User: A helical glutamate on the target, a bacterial TerB family tellurite resistance protein, meets an arginine, a tryptophan and a threonine of my nanobody.

Target: MKTGIANKKIEKIIALVEKEGVLAESLVQELTELRELALKEEDPLLAKVTRLSFEYLTENEAYDVQALWEEDEEGGEFPLEIDDKENLLNLLNLMLKSDHKINREEIKDYRTALKEELY

Starting binder: EVQLLESGGGEVQPGGSLRLSCAASGFTFDENRMSWYRQAPGKQREWVSTISSEGNTYYAESVKGRFTISRDNAKNTLYLQMSSLRAEDTAVYYCATFLTLFIGGRRRVGTYWGQGTLVTVKP

The two are predicted to dock like this:
């Protein structure tokens, strides 16, 4: 994200997930607060993906959304095999550098996959 | 090829100290967060500590105040200074990092682990 305050919040959430996994009691609240920082930065993509993420966690008690795919040298795509903890950590890592073009496209992949699963 | 090589484990008395090291290669060390995990016999692997690329540190409650994570970006080396060791700290300690790599044009995402180093705190 753009501000040091937002990136510090992301790092705090990363540490919480590393410690307690995706069922951490405070995780939904921490993601809610991160969404407020995304709204303050006027970043609707990050605000939406963050909201969909804590809604997904609340409804599913999991973070197994299939957002990412592996690509081979011939351009073939296969589902990325990733556990729940690593899946959420990957999104949070993308958000730390959310202005990188590749990272924004992958964040959009999370938004799309989450929206499909929730609606 | 990503490699994480832990060293510095051994036997120590309760209240003693050890310093663990992890030599890292095959990725951009200074741009990535680094973590220590541990696994006691018959237990699940548990997170111990993380240091961000910016040098911010985070600790499990069970080790806070006793363990200090640090990094030397010039040497591509991660450290864990352990003090006031207790029998419950007996475990295999793993160096870890979360990476996205492109190998042969193929994206690989996940946590990369070292082989571990054994720390034994005598009863």
């Amino acid at each position: 994200m753009k501000t040091g305050i937002a990136n510090k919040k992301i790092e705090k959430i990363i540490a919480l997930v590393e410690k307690e996994g995706v069922l951490a009691e405070s995780l939904v609240q921490e993601l809610t607060e991160l969404r407020e920082l995304a709204l303050k930065e006027e970043d609707p993509l990050l605000a939406k993906v963050t909201r969909l993420s804590f809604e997904y966690l609340t409804e599913n008690e999991a973070y197994d959304v299939q957002a990412l795919w592996e690509e081979d040298e011939e351009g073939g795509e296969f589902p990325l095999e990733i556990d729940d903890k690593e899946n959420l950590l990957n999104l949070l890592n993308l958000m730390l550098k959310s202005d990188h073009k590749i990272n924004r496209e992958e964040i959009k992949d999370y938004r799309t996959a989450l929206k499909e699963e929730l609606y | 090829e990503v490699q994480l090589l832990e060293s510095g484990g051994g036997e120590v008395q309760p209240g003693g100290s050890l310093r663990l090291s992890c030599a890292a290669s095959g990725f951009t060390f200074d741009e990535n967060r680094m973590s220590w995990y541990r696994q006691a016999p018959g237990k699940q692997r548990e997170w111990v500590s993380t240091i961000s690329s910016e040098g911010n540190t985070y600790y499990a409650e069970s080790v806070k105040g006793r363990f200090t994570i640090s990094r030397d970006n010039a040497k591509n080396t991660l450290y864990l200074q352990m003090s006031s060791l207790r029998a419950e700290d007996t475990a295999v300690y793993y160096c870890a990092t979360f990476l996205t790599l492109f190998i042969g044009g193929r994206r690989r995402v996940g946590t990369y682990w070292g082989q571990g180093t054994l720390v034994t705190v005598k009863p």

How should I judge replacements in this binder?

Reply: Compare each mutant with the template, the best design so far. All structures and binding effects here are computed rather than measured.

User: Is binding gained or reduced with Thr50→His/Glu54→Arg?

Reply: Greatly reduced, the prediction says. In the template's CDR2, Thr50 hydrogen-bonds to that glutamate, target Glu18, while Glu54 grazes target Glu11. The mutant cannot be placed reliably, so contacts cannot show which replacement is responsible.

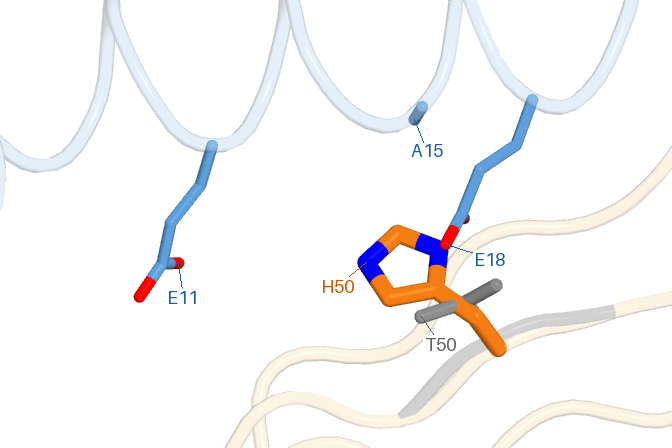
Thr50→His overlaid on the earlier pose near target Glu11, Ala15 and Glu18, with the old side chain gray, the new orange and target residues blue. The close-ups each come from a single predicted structure, whose polar contacts are dashed; the text follows the consensus of the predictions, so the two can differ.

User: Does Val109→Ile confer improved recognition of the target?

Reply: Yes, predicted recognition improves greatly. Val109 in CDR3 rests against target Leu80 and Asn90; isoleucine keeps both and also reaches target Ile82. Its extra carbon probably fills hydrophobic space that valine leaves open. This mutant becomes the template.

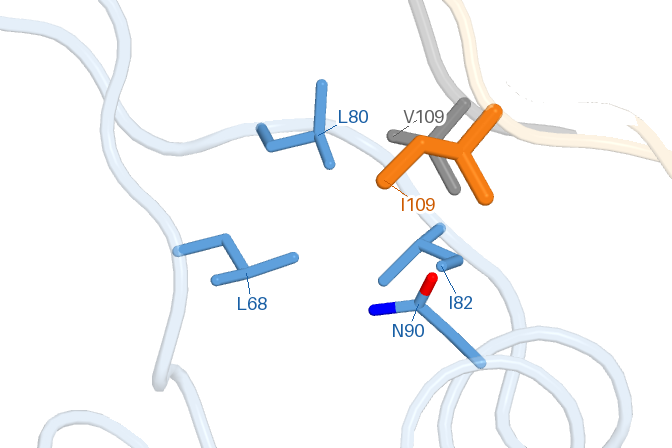
Val109→Ile among target Leu68, Leu80, Ile82 and Asn90.

User: Is the interaction with the target likely to be reinforced by Arg33→Ile?

Reply: Yes, it is predicted to be reinforced, and Ile33 is carried forward. This CDR1 position gives up a salt bridge to target Glu18 and a hydrogen bond to target Asn93, but still lies against target Ile14. Binder Ser35 takes over from Trp47 in bonding to Glu18, and binder Tyr58 gains contact with target Lys12. A compact nonpolar side chain may suit this spot better than a long charged one.

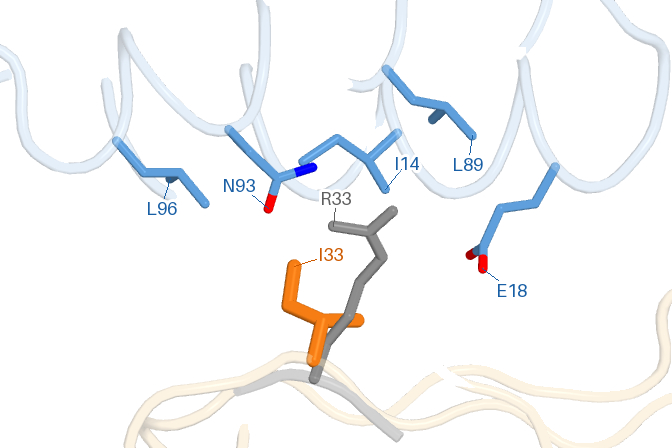
Arg33→Ile near target Ile14, Glu18 and Asn93.

User: Could Asn56→Phe give the binder a tighter hold on the target?

Reply: No, a much looser hold is expected. Asn56 in CDR2 leans on target Lys8 and hydrogen-bonds to target Glu11. Phenylalanine only brushes them, and its ring cannot supply that bond, which probably explains the loss.

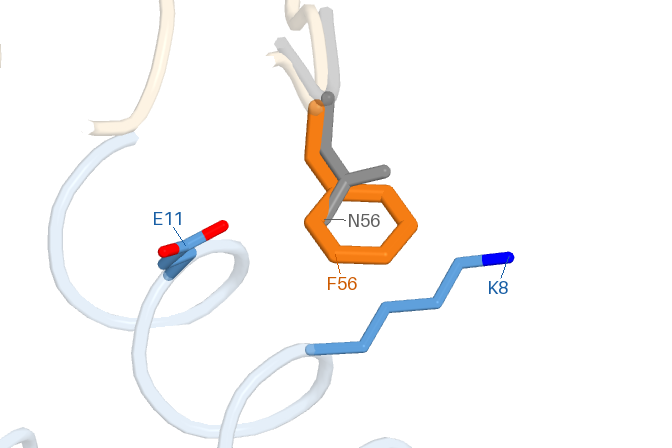
Asn56→Phe beside target Lys8 and Glu11.

User: Does Phe98→Leu/Arg107→Ser strengthen or weaken the complex with the target?

Reply: It sharply weakens the modelled complex. In CDR3, Leu98 keeps phenylalanine's contacts with target Glu86, Leu89 and Asn90. Ser107, however, loses arginine's salt bridge to target Glu106 and its backbone hydrogen bond to target Glu70. New packing elsewhere, including binder Ile109 against target Leu68, does not compensate. The arginine's loss is the likelier cause, though the pair leaves that unproven.

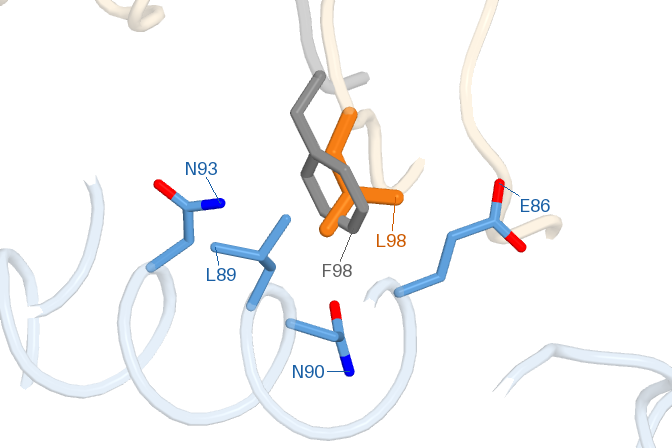
Phe98→Leu near target Glu86, Leu89 and Asn90.

User: Is binding gained or reduced with Glu31→Gln?

Reply: Neither; predicted binding is about unchanged, and Glu31 stays. Both versions of this CDR1 residue hydrogen-bond to target Lys97 through their backbone, which may be why removing the charge matters little.

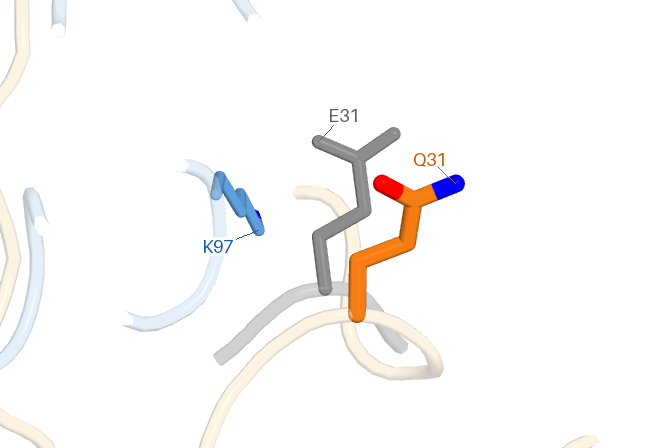
Glu31→Gln beside target Lys97.

User: Does Thr50→His/Phe98→Leu confer improved recognition of the target?

Reply: Yes, computed recognition improves, and both replacements enter the template. His50 keeps threonine's hydrogen bond to target Glu18, adds one to the backbone of target Glu11, and settles against target Ile14 and Ala15. Its ring seems able to bridge turns of the helix that threonine cannot span.

Leu98 loses contact with target Asn90, while binder Tyr37, Tyr58 and Thr111 gain hydrogen bonds to target Glu18, the Lys8 backbone and Glu86, respectively. Each replacement also appears in an earlier losing pair, so a poor pair need not condemn both members.

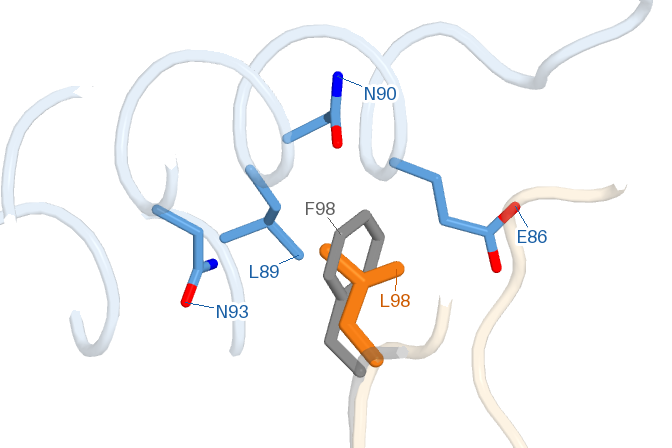
Phe98→Leu with target Glu86, Leu89, Asn90 and Asn93.

User: Is the interaction likely to be reinforced by the reversal Leu98→Phe?

Reply: No, the prediction leaves it much as is, and Leu98 stays. Phenylalanine regains target Asn90, but binder Tyr37 and Thr111 lose their bonds to target Glu18 and Glu86. Since either side chain serves, His50 probably accounts for the preceding gain, and Ser107 for the earlier loss.

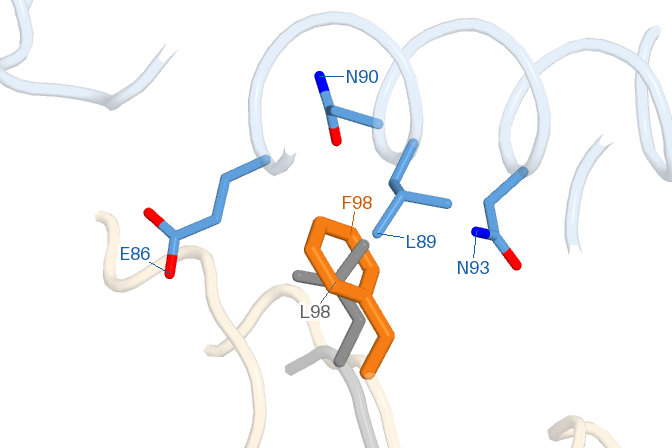
Leu98→Phe near target Glu86, Leu89 and Asn90.

User: Could Ser52→Lys give the binder a tighter hold?

Reply: No, the predicted hold is far looser. Ser52 in CDR2 sits against target Glu11 and hydrogen-bonds to it. Lysine offers a complementary charge but may be too long for the space. That remains a guess, because the mutant has no dependable modelled placement.

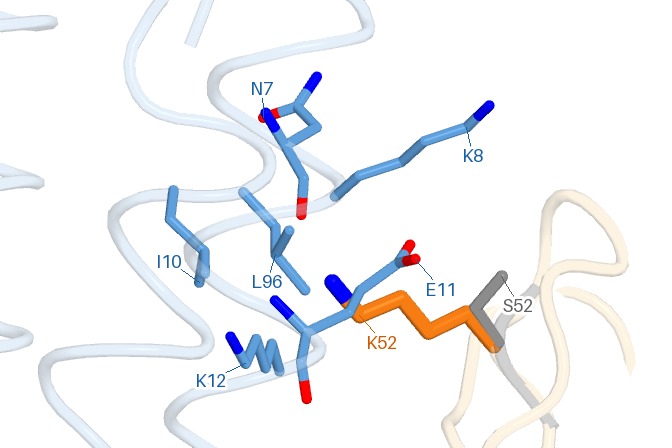
Ser52→Lys overlaid on the earlier pose near target Lys8, Glu11 and Lys12.

User: Does Glu31→Trp/Ser52→His strengthen or weaken the complex?

Reply: It weakens the predicted complex considerably. Trp31 lies against target Lys97, which glutamate only skims in this template. His52 still touches target Glu11 but lacks serine's hydrogen bond, and binder Ser35 and His50 lose their bonds to target Glu18 and the Glu11 backbone. Crowding at position 52 would fit the lysine result too, although tryptophan may share the blame.

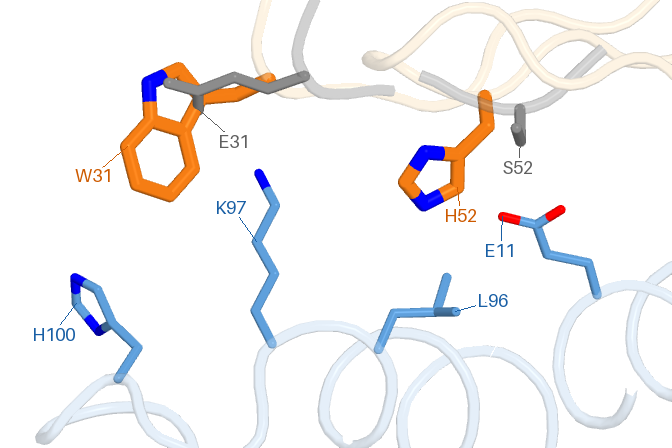
Glu31→Trp/Ser52→His with target Glu11, Leu96, Lys97 and His100.

User: Is binding gained or reduced with Asn56→Val?

Reply: Heavily reduced, as modelled. Valine gives up asparagine's contacts with target Lys8 and Glu11 and finds no lasting partner. Binder His50 and Ser52 also lose their hydrogen bonds to Glu11. Valine is close to asparagine in size, so the missing polar amide looks more important than bulk.

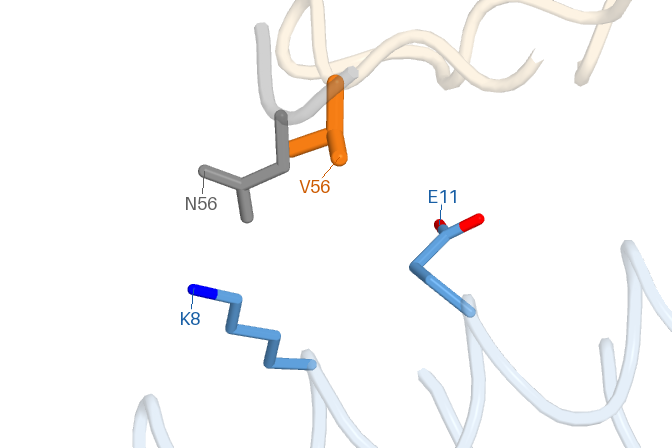
Asn56→Val beside target Lys8 and Glu11.

User: Does Tyr58→Asp confer improved recognition of the target?

Reply: No, recognition is predicted to worsen. Tyr58 in CDR2 hydrogen-bonds to target Glu11 and the Lys8 backbone while lying along Glu11 and Lys12. Aspartate touches only target Ala15, and new CDR3 bonds to target Trp69 and Glu70 do not make up the difference. It probably lacks the necessary reach, and it brings negative charge toward the helix's glutamates.

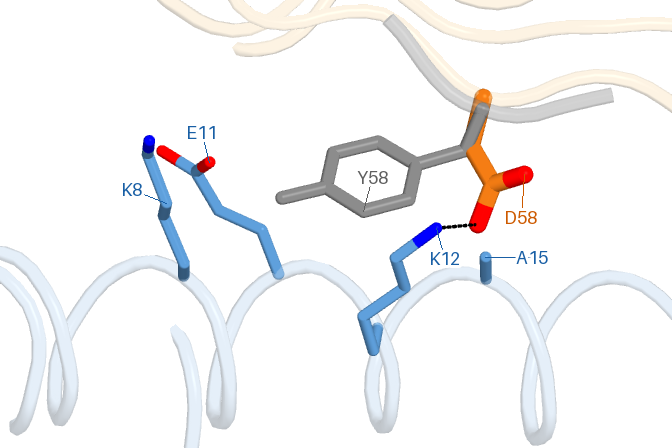
Tyr58→Asp with target Lys8, Glu11, Lys12 and Ala15.

User: Is the interaction likely to be reinforced by Ile33→Met?

Reply: No, likely undermined, according to the prediction. Methionine keeps the contact with target Ile14 and extends to Glu18, but binder His50 loses its bond to the target Glu11 backbone, and binder Asn56 leaves target Lys8. The longer, more flexible chain may disturb the fit of CDR2.

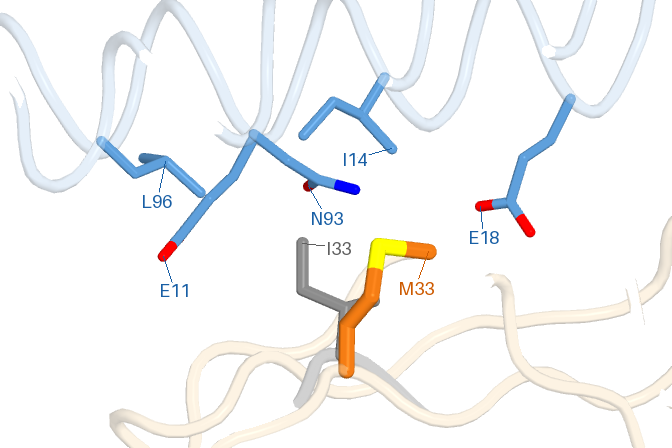
Ile33→Met near target Glu11, Ile14 and Glu18.

User: Could Arg106→Met give the binder a tighter hold?

Reply: No, the expected hold stays similar, and the template is retained. Arg106 in CDR3 hardly meets target Glu70. Methionine nestles against target Glu70 and Phe78, and binder Arg107 gains a bond to the target Trp69 backbone, yet these additions bring no evident benefit.

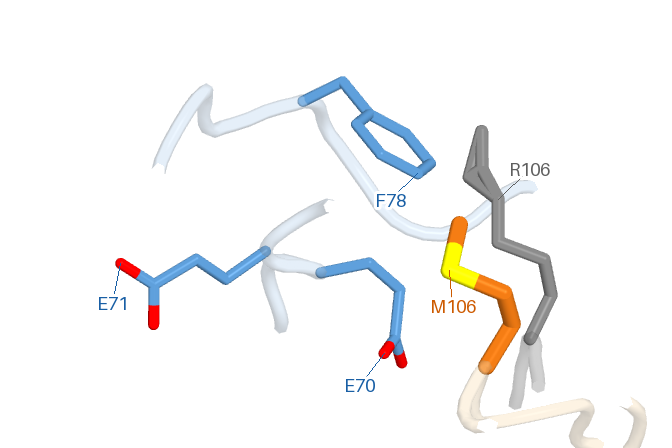
Arg106→Met with target Glu70, Glu71 and Phe78.

User: Does Arg106→Ala strengthen or weaken the complex?

Reply: It does neither in the model, so Arg106 stays. Alanine makes no persistent contact with the target, suggesting that arginine's glancing approach to target Glu70 contributes little.

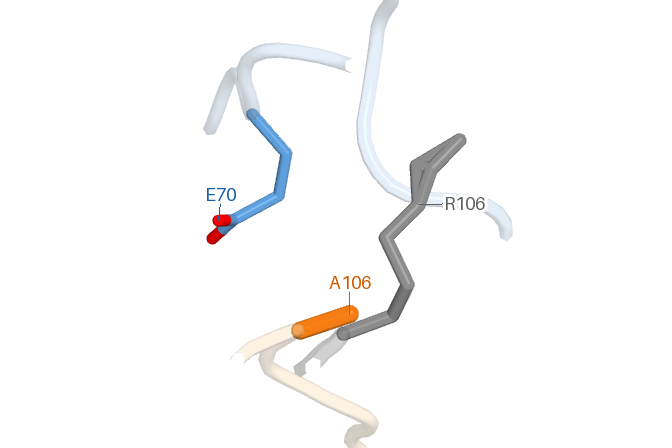
Arg106→Ala beside target Glu70.

User: Is binding gained or reduced with Ile109→Ser?

Reply: Predicted binding is greatly reduced. Serine trades isoleucine's packing against target Leu80, Ile82 and Asn90 for a hydrogen bond to target Glu106. Binder Ser35 also loses its bond to target Glu18, and binder Leu98 its packing against target Glu86. Together with the valine comparison, this suggests that the position needs nonpolar bulk.

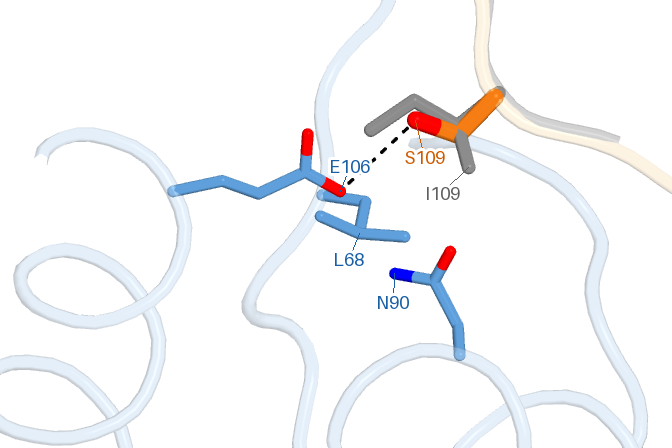
Ile109→Ser near target Leu68, Asn90 and Glu106, with the old binder overlaid on the new pose.

User: Does Asn56→Tyr confer improved recognition of the target?

Reply: No, computed recognition worsens severely. Tyrosine loses target Lys8 and merely skims target Glu11, while binder His50 and Tyr37 lose bonds to the same helix. Its hydroxyl can donate a hydrogen bond, but apparently not from where asparagine's short amide does. Like phenylalanine and valine, it fails to keep the bond to Glu11.

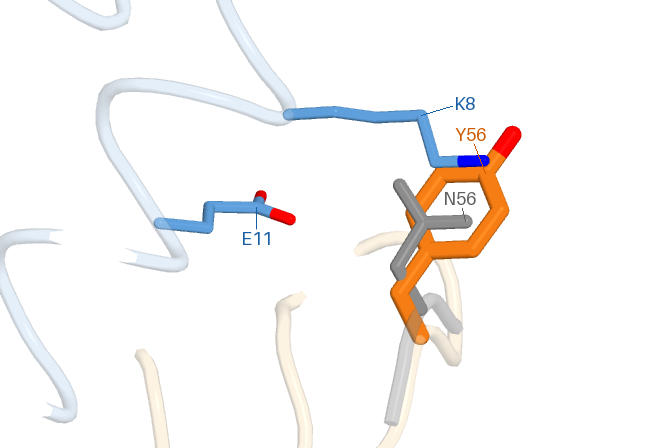
Asn56→Tyr beside target Lys8 and Glu11.

User: Is the interaction likely to be reinforced by Arg106→Asn?

Reply: No, it is predicted to stay about as is, and the replacement is not kept. Asparagine only brushes target Glu70 and Glu71, much as arginine does Glu70. Charged, nonpolar, small and polar side chains all fare alike here, as expected of a peripheral position.

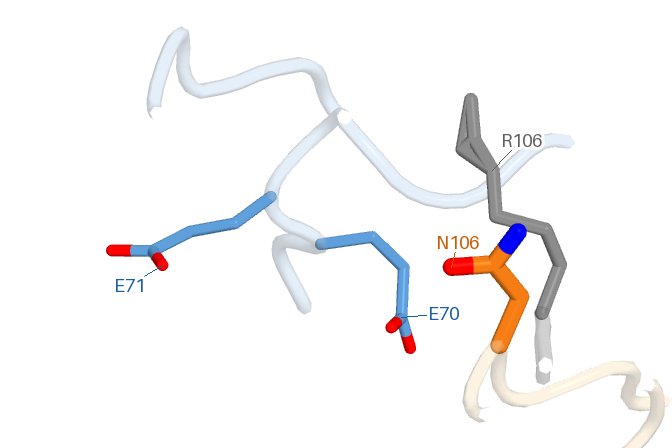
Arg106→Asn beside target Glu70 and Glu71.

User: Which design comes out best overall?

Reply: The template carrying Arg33→Ile/Thr50→His/Phe98→Leu/Val109→Ile. It is predicted to bind far better than the starting binder, with a confidently modelled interface.

Its sequence: EVQLLESGGGEVQPGGSLRLSCAASGFTFDENIMSWYRQAPGKQREWVSHISSEGNTYYAESVKGRFTISRDNAKNTLYLQMSSLRAEDTAVYYCATLLTLFIGGRRRIGTYWGQGTLVTVKP

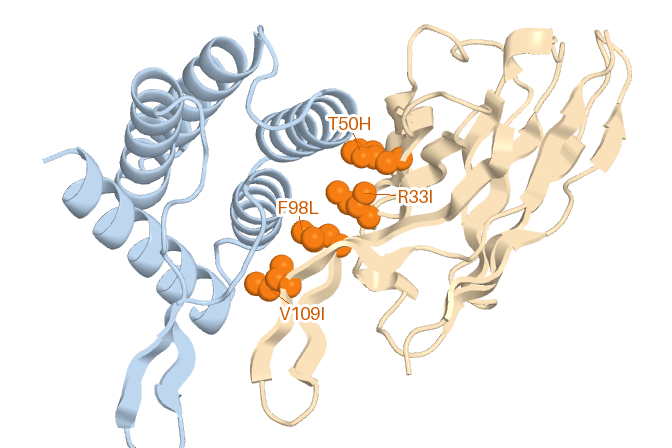
The whole final complex, with the target pale blue, the binder pale orange and side chains that differ from the start as orange spheres.

User: What does this target want from a binder?

Reply: Along the target helix bearing Glu11 and Glu18, the predictions favor well-placed hydrogen-bonding side chains. Binder Ser52, Asn56 and Tyr58 surround Glu11, binder Ser35 and framework Tyr37 engage Glu18, and binder His50 links the two. Binder Ile33 adds compact nonpolar packing against target Ile14, while framework Trp47 covers target Ala15, Glu18 and Lys19.

In CDR3, they favor isoleucine at 109 against target Leu80 and Ile82, leucine or phenylalanine at 98 against target Leu89, and probably arginine at 107 for its salt bridge to target Glu106. Binder position 106 tolerates varied chemistry, and 31 accepts glutamine.

In the binder, the predictions argue against large side chains at 52, aromatic or nonpolar ones at 56, aspartate at 58, methionine or arginine at 33, and a small polar residue at 109.